The target was bacterial citrate lyase holo-[acyl-carrier protein] synthase. Its site comprised an exposed β-strand, a neighbouring helix and the adjoining loops, and the binder was a 65-residue minibinder. All structures and outcomes below were computed, and none was tested experimentally.

Target sequence: MCSLLFEGPEVSLAEVLAAREQRAKRQKELLESAPQYTLLSATMNIPGPVKTSDELEAVFKSLTDEVERAVADAFSFLHLYRNEKTGYEYFLLLPLKKEELKKRMVALEERHPYGRLADLDVLWLEAGEVQSISREALGYPRRRCFLCDKEAKLCGRSRTHSVEAIQQKINELVSKGRMQADD

Starting binder sequence: MDWDKLSPKNKATLISKPRRHALLTELFGEGATIRARWISPRGLVITFEKDGVWAILNILLEKEQ

The predicted pose of the binder on its target:
């Protein structure tokens, strides 16, 4: 089976780290522009040096479409999409309270066919500083490893799985999700 | 409806807050395609697009006299 998910430009670790810093700066700037709102900051957890491709963009769009559906009852002030070579980024400013937005994002991560790839952060300004809320703060269990169902942080730290094994599992996930999303 | 057809008052309302202006400047700088469309009597959607980046601002304007 030929995988097209990981056919795209390669980025270095230095570029990925710089992108994380730029994303944090953007998150703060967005919140400062509308400090009464809560920010959804959406990315994907993609292993290896290829972070973008046409097929990964379609996966990300499927996730962000569901985010928009999940919050359609709220007046969204800003939707922002960025096509960075280091990974796709989507931002949404809206008036939902942080706990309610996070609850909805956790539910999305659990039900969406691609939800295990999603990193749906909920952020707000408090005393001029960007704050975030974790799943644990709302009583949800920590995220599990994609391959072995152990805690994701523990599994990633021990480097239990190769990049290739994780990529193959992502291929399987996306293939299954396309069959479910047919028509 | 395009941006150029908005009244000066409505343009000023849309960009008058310093943080809103900074957001527009940060997002797009110069050269963005900007489109505006009314979706209700006071509901305005502004779409920005440049080089694969896009944004949508949803604005509820105050009643006019």
């Amino acid at each position: 089976m030929c995988s097209l998910l990981f056919e795209g430009p390669e980025v270095s670790l230095a570029e990925v780290l710089a992108a994380r810093e730029q994303r944090a700066k953007r998150q703060k700037e967005l919140l400062e522009s509308a400090p009464q709102y809560t920010l959804l900051s959406a990315t994907m957890n993609i292993p290896g040096p290829v972070k973008t491709s046409d097929e990964l963009e379609a996966v990300f769009k499927s996730l962000t479409d569901e985010v928009e559906r999940a919050v359609a009852d709220a007046f969204s002030f800003l939707h922002l999409y960025r096509n960075e070579k280091t990974g796709y980024e989507y931002f949404l400013l809206l008036p939902l309270k942080k706990e309610e937005l996070k609850k909805r994002m956790v539910a999305l991560e659990e039900r969406h066919p691609y939800g295990r790839l999603a990193d749906l952060d909920v952020l707000w300004l408090e005393a001029g500083e960007v704050q975030s809320i974790s799943r644990e703060a709302l009583g949800y269990p920590r995220r599990r490893c994609f391959l072995c169902d152990k805690e994701a942080k523990l599994c990633g730290r021990s480097r239990t799985h190769s990049v290739e094994a994780i990529q193959q599992k992502i291929n399987e996930l996306v293939s299954k999700g396309r069959m479910q999303a047919d028509d | 409806m395009d941006w150029d057809k908005l009244s000066p008052k409505n343009k000023a309302t849309l960009i008058s807050k310093p943080r809103r202006h900074a957001l527009l400047t940060e997002l797009f700088g110069e050269g963005a395609t900007i489109r505006a469309r009314w979706i209700s009597p006071r509901g305005l959607v502004i779409t920005f697009e440049k080089d694969g980046v896009w944004a949508i601002l949803n604005i509820l304007l105050e009643k006019e006299q």

In the starting model, binder strand 3 paired with the target strand through backbone hydrogen bonds from Trp54, Ile56 and Asn58 to target Tyr81, His79 and Phe77, respectively. Binder helix 1 lay against the target helix. Each trial was built on and compared with the best design so far, termed the reference, and edits were carried forward only where stated.

In trial 1, predicted affinity following L23Q and I56A turned out lower. Binder Leu23 had packed against target Leu30, and Ile56 against target His79, whereas the variant could not be placed with confidence. Both edits reduced nonpolar surface, a plausible cost, although their effects were not separated.

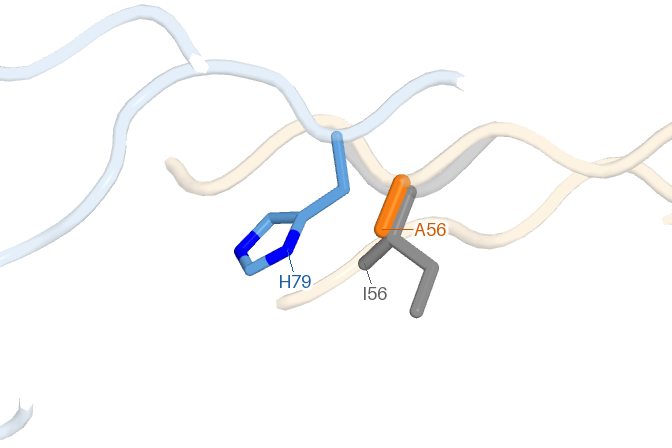
I56A is shown beside target His79, with the old side chain gray, the new one orange and the target residue blue. The close-ups each come from a single predicted structure, whose polar contacts are dashed; the text counts only contacts that most of the models share.

In trial 2, the E26R and G43Y variant's affinity in silico was on par with the reference. Binder Glu26 had sat near the like-charged target Glu29, and arginine formed a salt bridge there instead. The new Tyr43 reached target Phe75, and binder Gly52 gained a backbone hydrogen bond with target Asn83. Lost packing of binder Arg19 on target Glu32 and binder Trp54 on target His79 may have offset these gains.

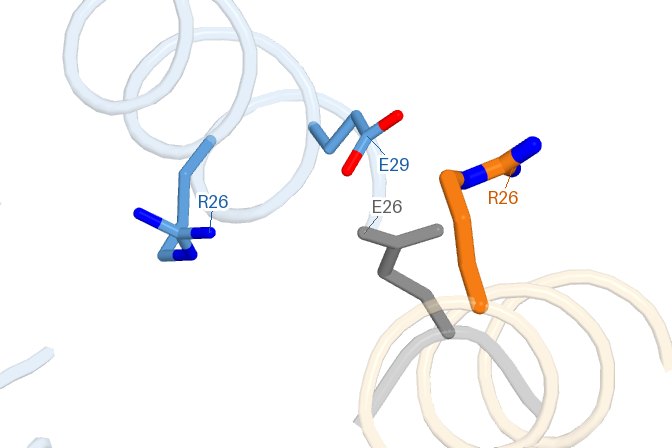
The binder edit E26R is shown with target Arg26 and Glu29.

In trial 3, I56V, N58S and L60F were predicted to disfavor binding. Binder Asn58 had rested on target Phe75 and hydrogen-bonded to target His79 and the Ser76 backbone, while Leu60 only grazed Phe75. No reliable pose emerged. Shortening positions 56 and 58 together may have left target His79 poorly supported.

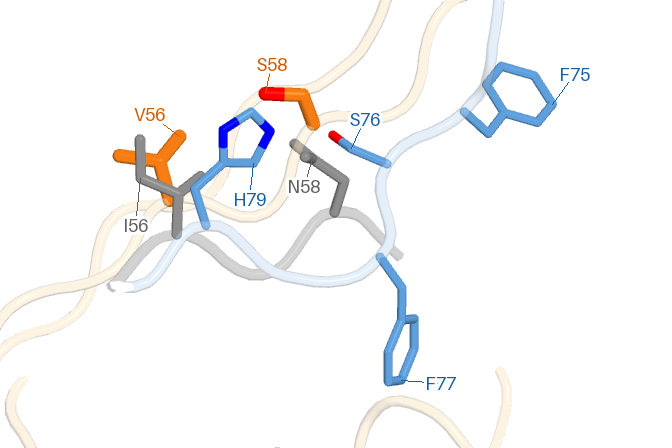
N58S and I56V are shown with target Phe75, Ser76, Phe77 and His79.

In trial 4, computed affinity after I56V and N58V was lower. Both binder positions had paired with the target strand, and the variant's placement was uncertain. Valine generally suits β-strands, but it is shorter than isoleucine and cannot make asparagine's side-chain hydrogen bonds, so strand preference alone appeared insufficient.

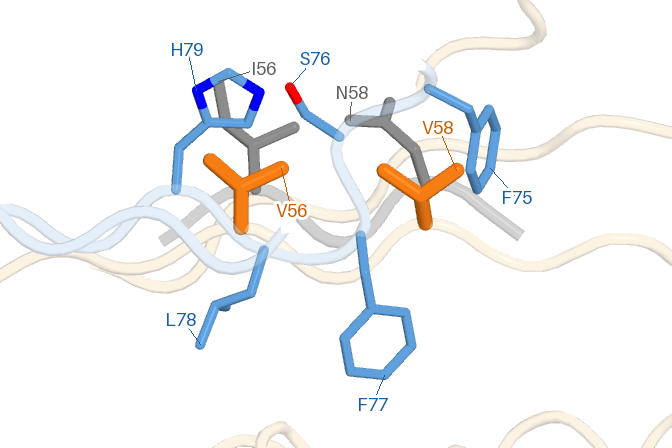
N58V and I56V are laid onto the reference pose beside target residues Phe75 to His79.

In trial 5, the modelled affinity of the E26V, L27G and L57F variant declined relative to the reference. Binder Leu27 had contacted target Leu80, and Leu57 target Phe77, but the variant lacked a well-defined binding mode. Glycine removes side-chain packing and tends to destabilize helices, which may have outweighed any relief of charge repulsion at binder position 26.

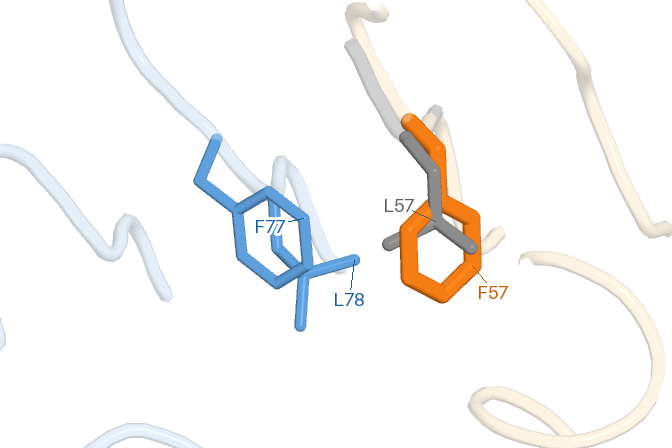
L57F is shown with target Phe77 and Leu78.

In trial 6, E26R and L57F disfavored binding in the model. Without a dependable pose, neither the salt bridge to target Glu29 nor packing on target Phe77 could be assessed. E26R had been tolerated alongside G43Y, so the rigid ring at binder position 57 was the likelier liability, though it was not tested alone.

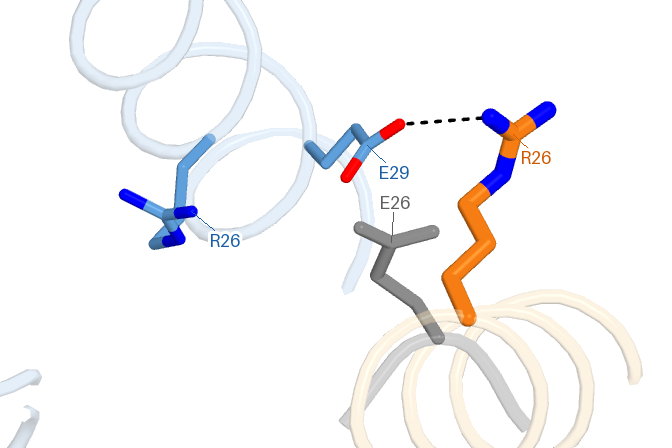
Target Arg26 and Glu29 are drawn around the binder edit E26R.

In trial 7, expected affinity following G52W and L60K turned out lower. Binder Gly52 had lightly touched target Tyr81 and Asn83, as Leu60 had target Phe75, and the variant was not confidently docked. Such marginal contacts explained little, although tryptophan might have strained the loop leading into binder strand 3.

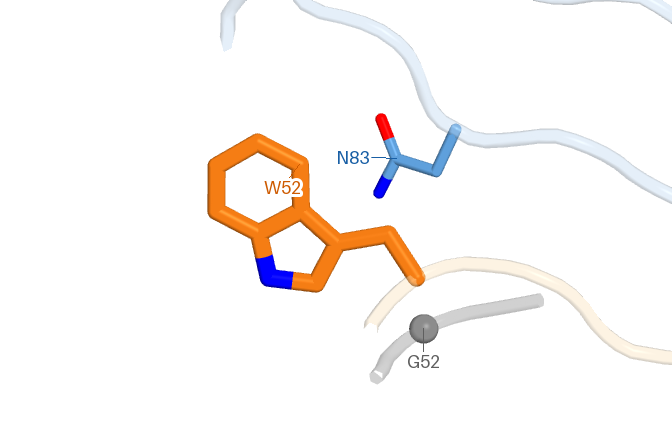
G52W is shown with target Asn83.

In trial 8, the A55R, I56L and L57G variant's affinity fell below the reference in silico. The original residues had packed against target Leu80, His79 and Phe77, respectively, and no trustworthy arrangement replaced these contacts. A long, charged side chain facing leucine, together with a flexible glycine, could have unsettled the pairing strand.

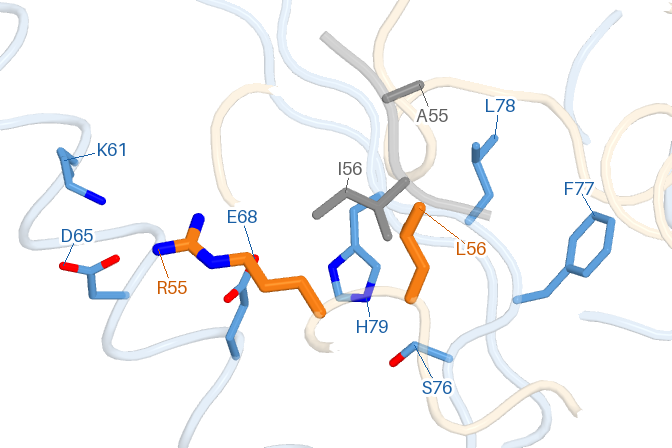
I56L and A55R are laid onto the reference pose, with target residues including Glu68, Phe77 and His79.

In trial 9, A55K and N58F were computed to disfavor binding. The resulting complex was too uncertain to interpret. Lysine introduced bulk and charge where binder Ala55 had met target Leu80, and phenylalanine removed the amide through which binder Asn58 could bond to target Ser76 and His79. Either edit might have contributed.

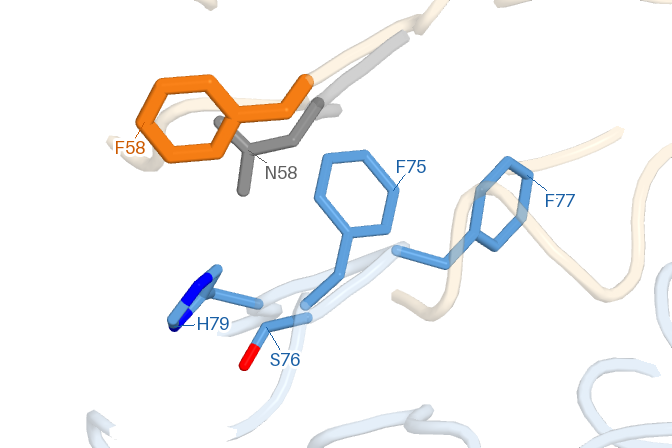
N58F is laid onto the reference pose beside target Phe75, Ser76, Phe77 and His79.

In trial 10, predicted affinity after E26D, A55Y and L57Y was lower. Aspartate kept the negative charge that had lain near target Glu29, while tyrosines replaced the binder side chains facing target Leu80 and Phe77. No secure pose was found, possibly because the rings crowded the paired strands.

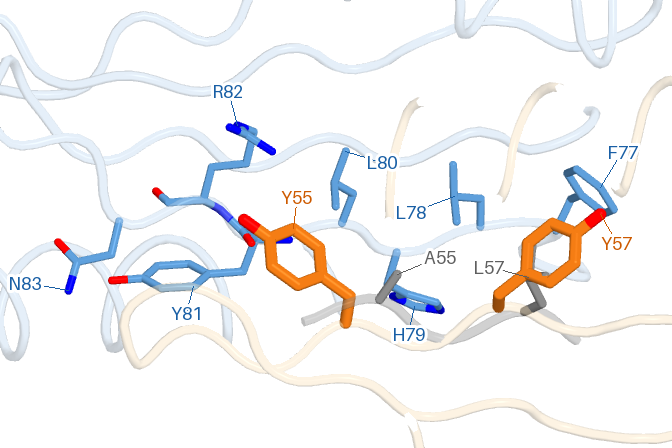
A55Y and L57Y are laid onto the reference pose along target residues Phe77 to Asn83.

In trial 11, the R19S, L27F and W54M variant's computed affinity declined. Binder Arg19 had engaged target Glu32 and Ser33, Leu27 had met target Leu80, and Trp54 had covered target His79 and Tyr81. The variant's position was unresolved. Losing both arginine's reach and tryptophan's broad ring may have weakened the helix and strand contacts together.

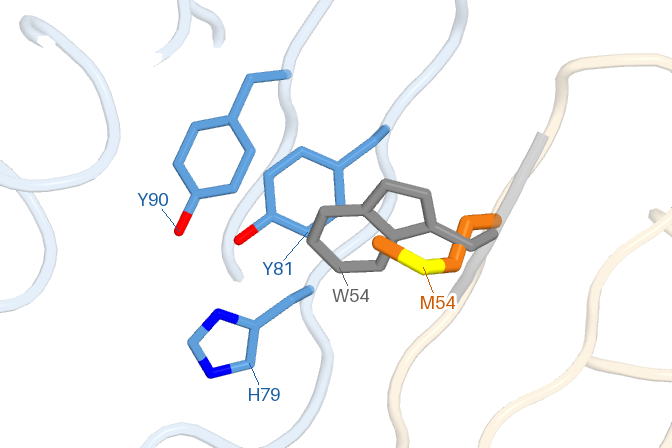
W54M is shown with target His79, Tyr81 and Tyr90.

In trial 12, I56T and L60T had a neutral influence on predicted binding. The binder, however, adopted a different pose in which neither threonine contacted the target consistently, and position 56 lost its pairing with target His79. The result therefore did not show that threonine suited the original interface.

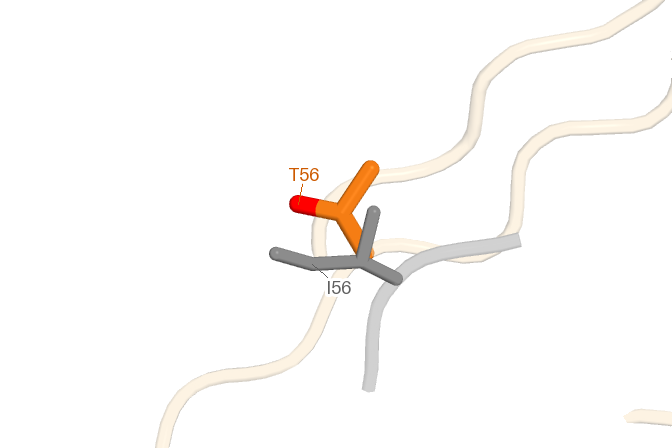
I56T is shown with the old binder laid onto the new pose and no target residue close enough to draw.

In trial 13, modelled affinity following K17G, L27I and V53S turned out far higher. Binder Val53 had leaned on target Arg82, whereas Ser53 hydrogen-bonded to the backbone of target Asn83, suggesting that a small hydroxyl suited this polar end of the strand. Binder position 27 shifted from target Leu80 to target Arg26, and position 17 made no lasting contact before or after. Elsewhere, binder Arg20 gained contacts with target Ser33 and Ala34, while binder Arg19 and Leu57 lost packing. The helix may have reseated, but no single edit could be credited. All three were carried into the new reference.

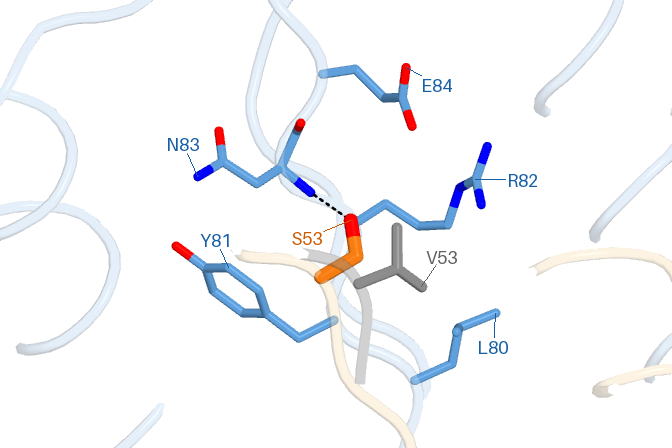
V53S is shown with target residues Leu80 to Glu84.

In trial 14, the A55E and L60F variant's affinity in silico dropped far below the reference. Binder Ala55 had packed against target Leu80, and Leu60 against target Phe75, but the variant gave no credible pose. As with arginine, lysine and tyrosine, the result suggested little room at binder position 55, although L60F could also have been responsible.

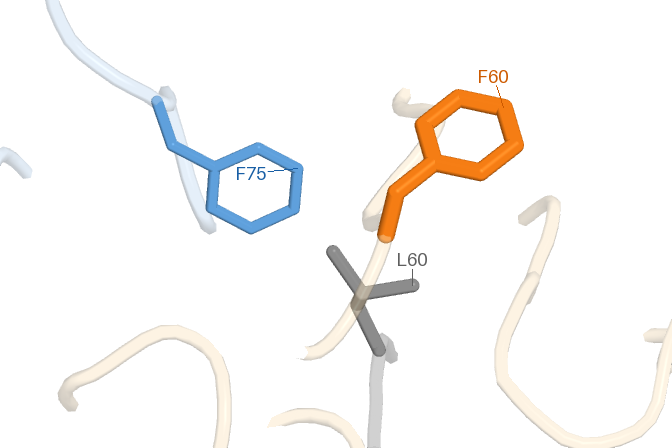
L60F is laid onto the reference pose beside target Phe75.

In trial 15, R20V and N58Y strongly favored binding in the prediction. Binder Val20 gave up arginine's hydrogen bond to target Ser33 and contact with Ala34, kept packing on Ser33 and Leu78, and added Phe77. Binder Tyr58 lost the bond to target Ser76 and packing on Phe77, but preserved the backbone pairing and lay against Phe75 and His79. Binder Ser16 also gained packing on target Ala34 and Phe77 and a hydrogen bond to Gln36. A compact valine plausibly let the helix settle against this nonpolar patch while tyrosine complemented the target's rings. Their contributions were not separated, and both entered the reference.

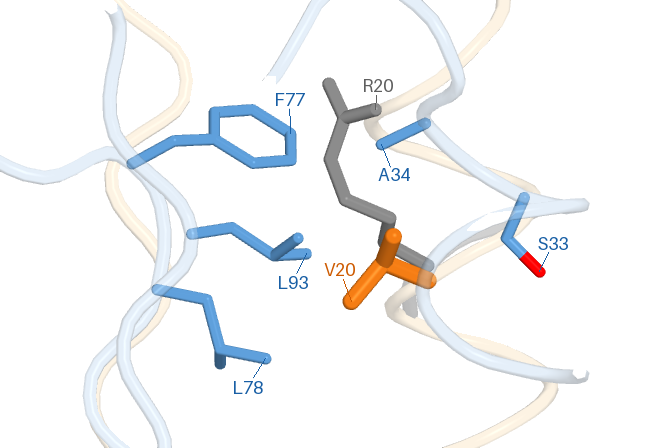
R20V is shown with target Ser33, Ala34, Phe77, Leu78 and Leu93.

In trial 16, computed affinity after A12F and L60V was lower. Binder Ala12 had packed against target Gln36, but phenylalanine only brushed Gln36 and Tyr37. Val60 still met target Phe75. Although binder Tyr58 gained packing on target Phe77, Ser16 lost its contact with that ring and its bond to the target Ser33 backbone, suggesting that the helix had been displaced.

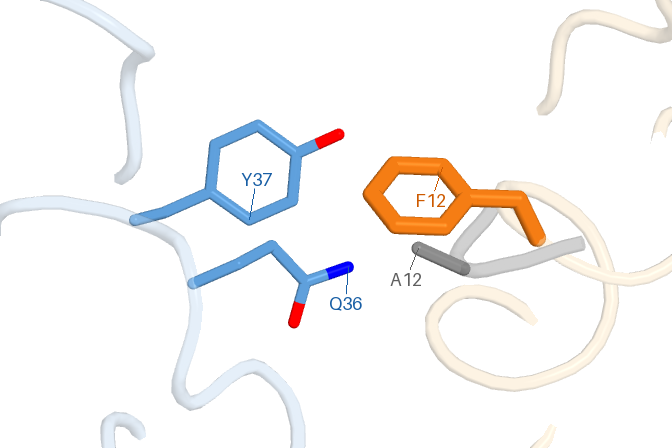
A12F is shown with target Gln36 and Tyr37.

In trial 17, the I27Q, W54Y and Y58T variant's modelled affinity was on par with the reference. Binder Gln27 retained target Arg26 but not Arg82, Tyr54 retained target Tyr81 but not His79 or Tyr90, and Thr58 retained target Phe75 but not His79. Both strand positions kept their backbone hydrogen bonds, which may explain why reduced packing was tolerated.

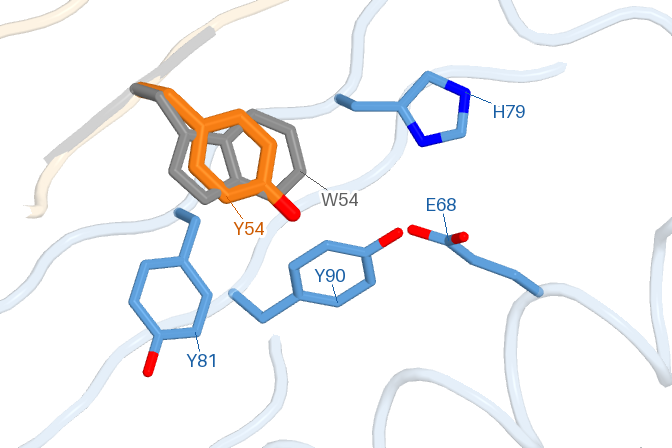
W54Y is shown with target Glu68, His79, Tyr81 and Tyr90.

In trial 18, A12T and L57Q were predicted to have a neutral influence on binding. Binder Thr12 maintained contact with target Gln36, whereas Gln57 only skimmed target Phe77 and Leu78. Packing on Phe77 passed from binder positions 16, 20 and 57 to Tyr58 and Leu60, an exchange that may have compensated for the missing leucine.

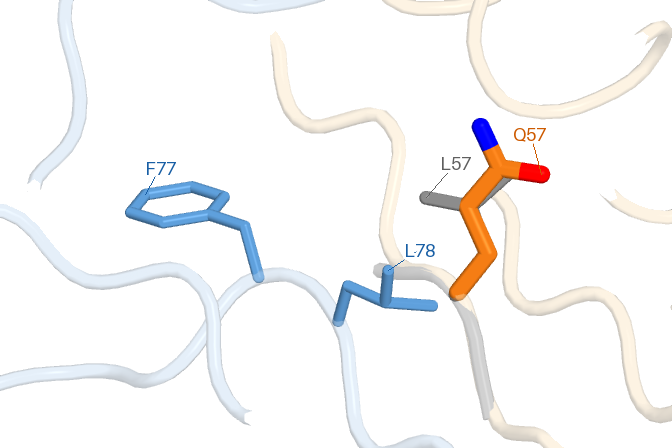
L57Q is shown with target Phe77 and Leu78.

The best design overall was that of trial 15, which carried K17G, R20V, L27I, V53S and N58Y. It was predicted to bind far better than the start, with a confidently modelled interface.

Final binder sequence: MDWDKLSPKNKATLISGPRVHALLTEIFGEGATIRARWISPRGLVITFEKDGSWAILYILLEKEQ

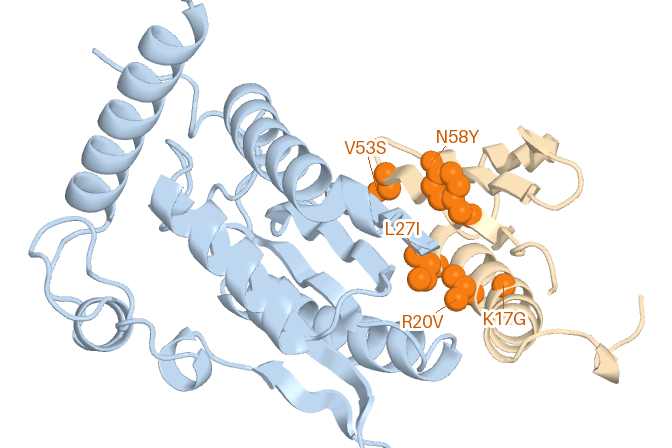
The whole final complex is shown with the target pale blue, the binder pale orange and the side chains that differ from the start as orange spheres.

Overall, the predictions favored a binder strand paired through positions 54, 56 and 58 with target Tyr81, His79 and Phe77. The preferred strand had a small hydrogen-bonding residue at 53, an aromatic at 54, alanine at 55 facing target Leu80, isoleucine at 56, tyrosine at 58, and leucines at 57 and 60 against target Phe77 and Phe75. Glutamine at 57 and threonine at 58 were tolerated in the final background. On the binder helix, the models favored compact residues at 12, 16 and 20 beside target Ser33 to Gln36, and nonpolar residues at 23, 24 and 28 over target Leu30, Leu78 and Leu80, with isoleucine or glutamine at 27.

The predictions argued against bulky or charged residues at binder position 55, replacement of Ile56, aromatic rings at 12, 52, 57 or 60, and glycine at 27 or 57. Because every trial combined edits, these preferences remained inferences about individual positions.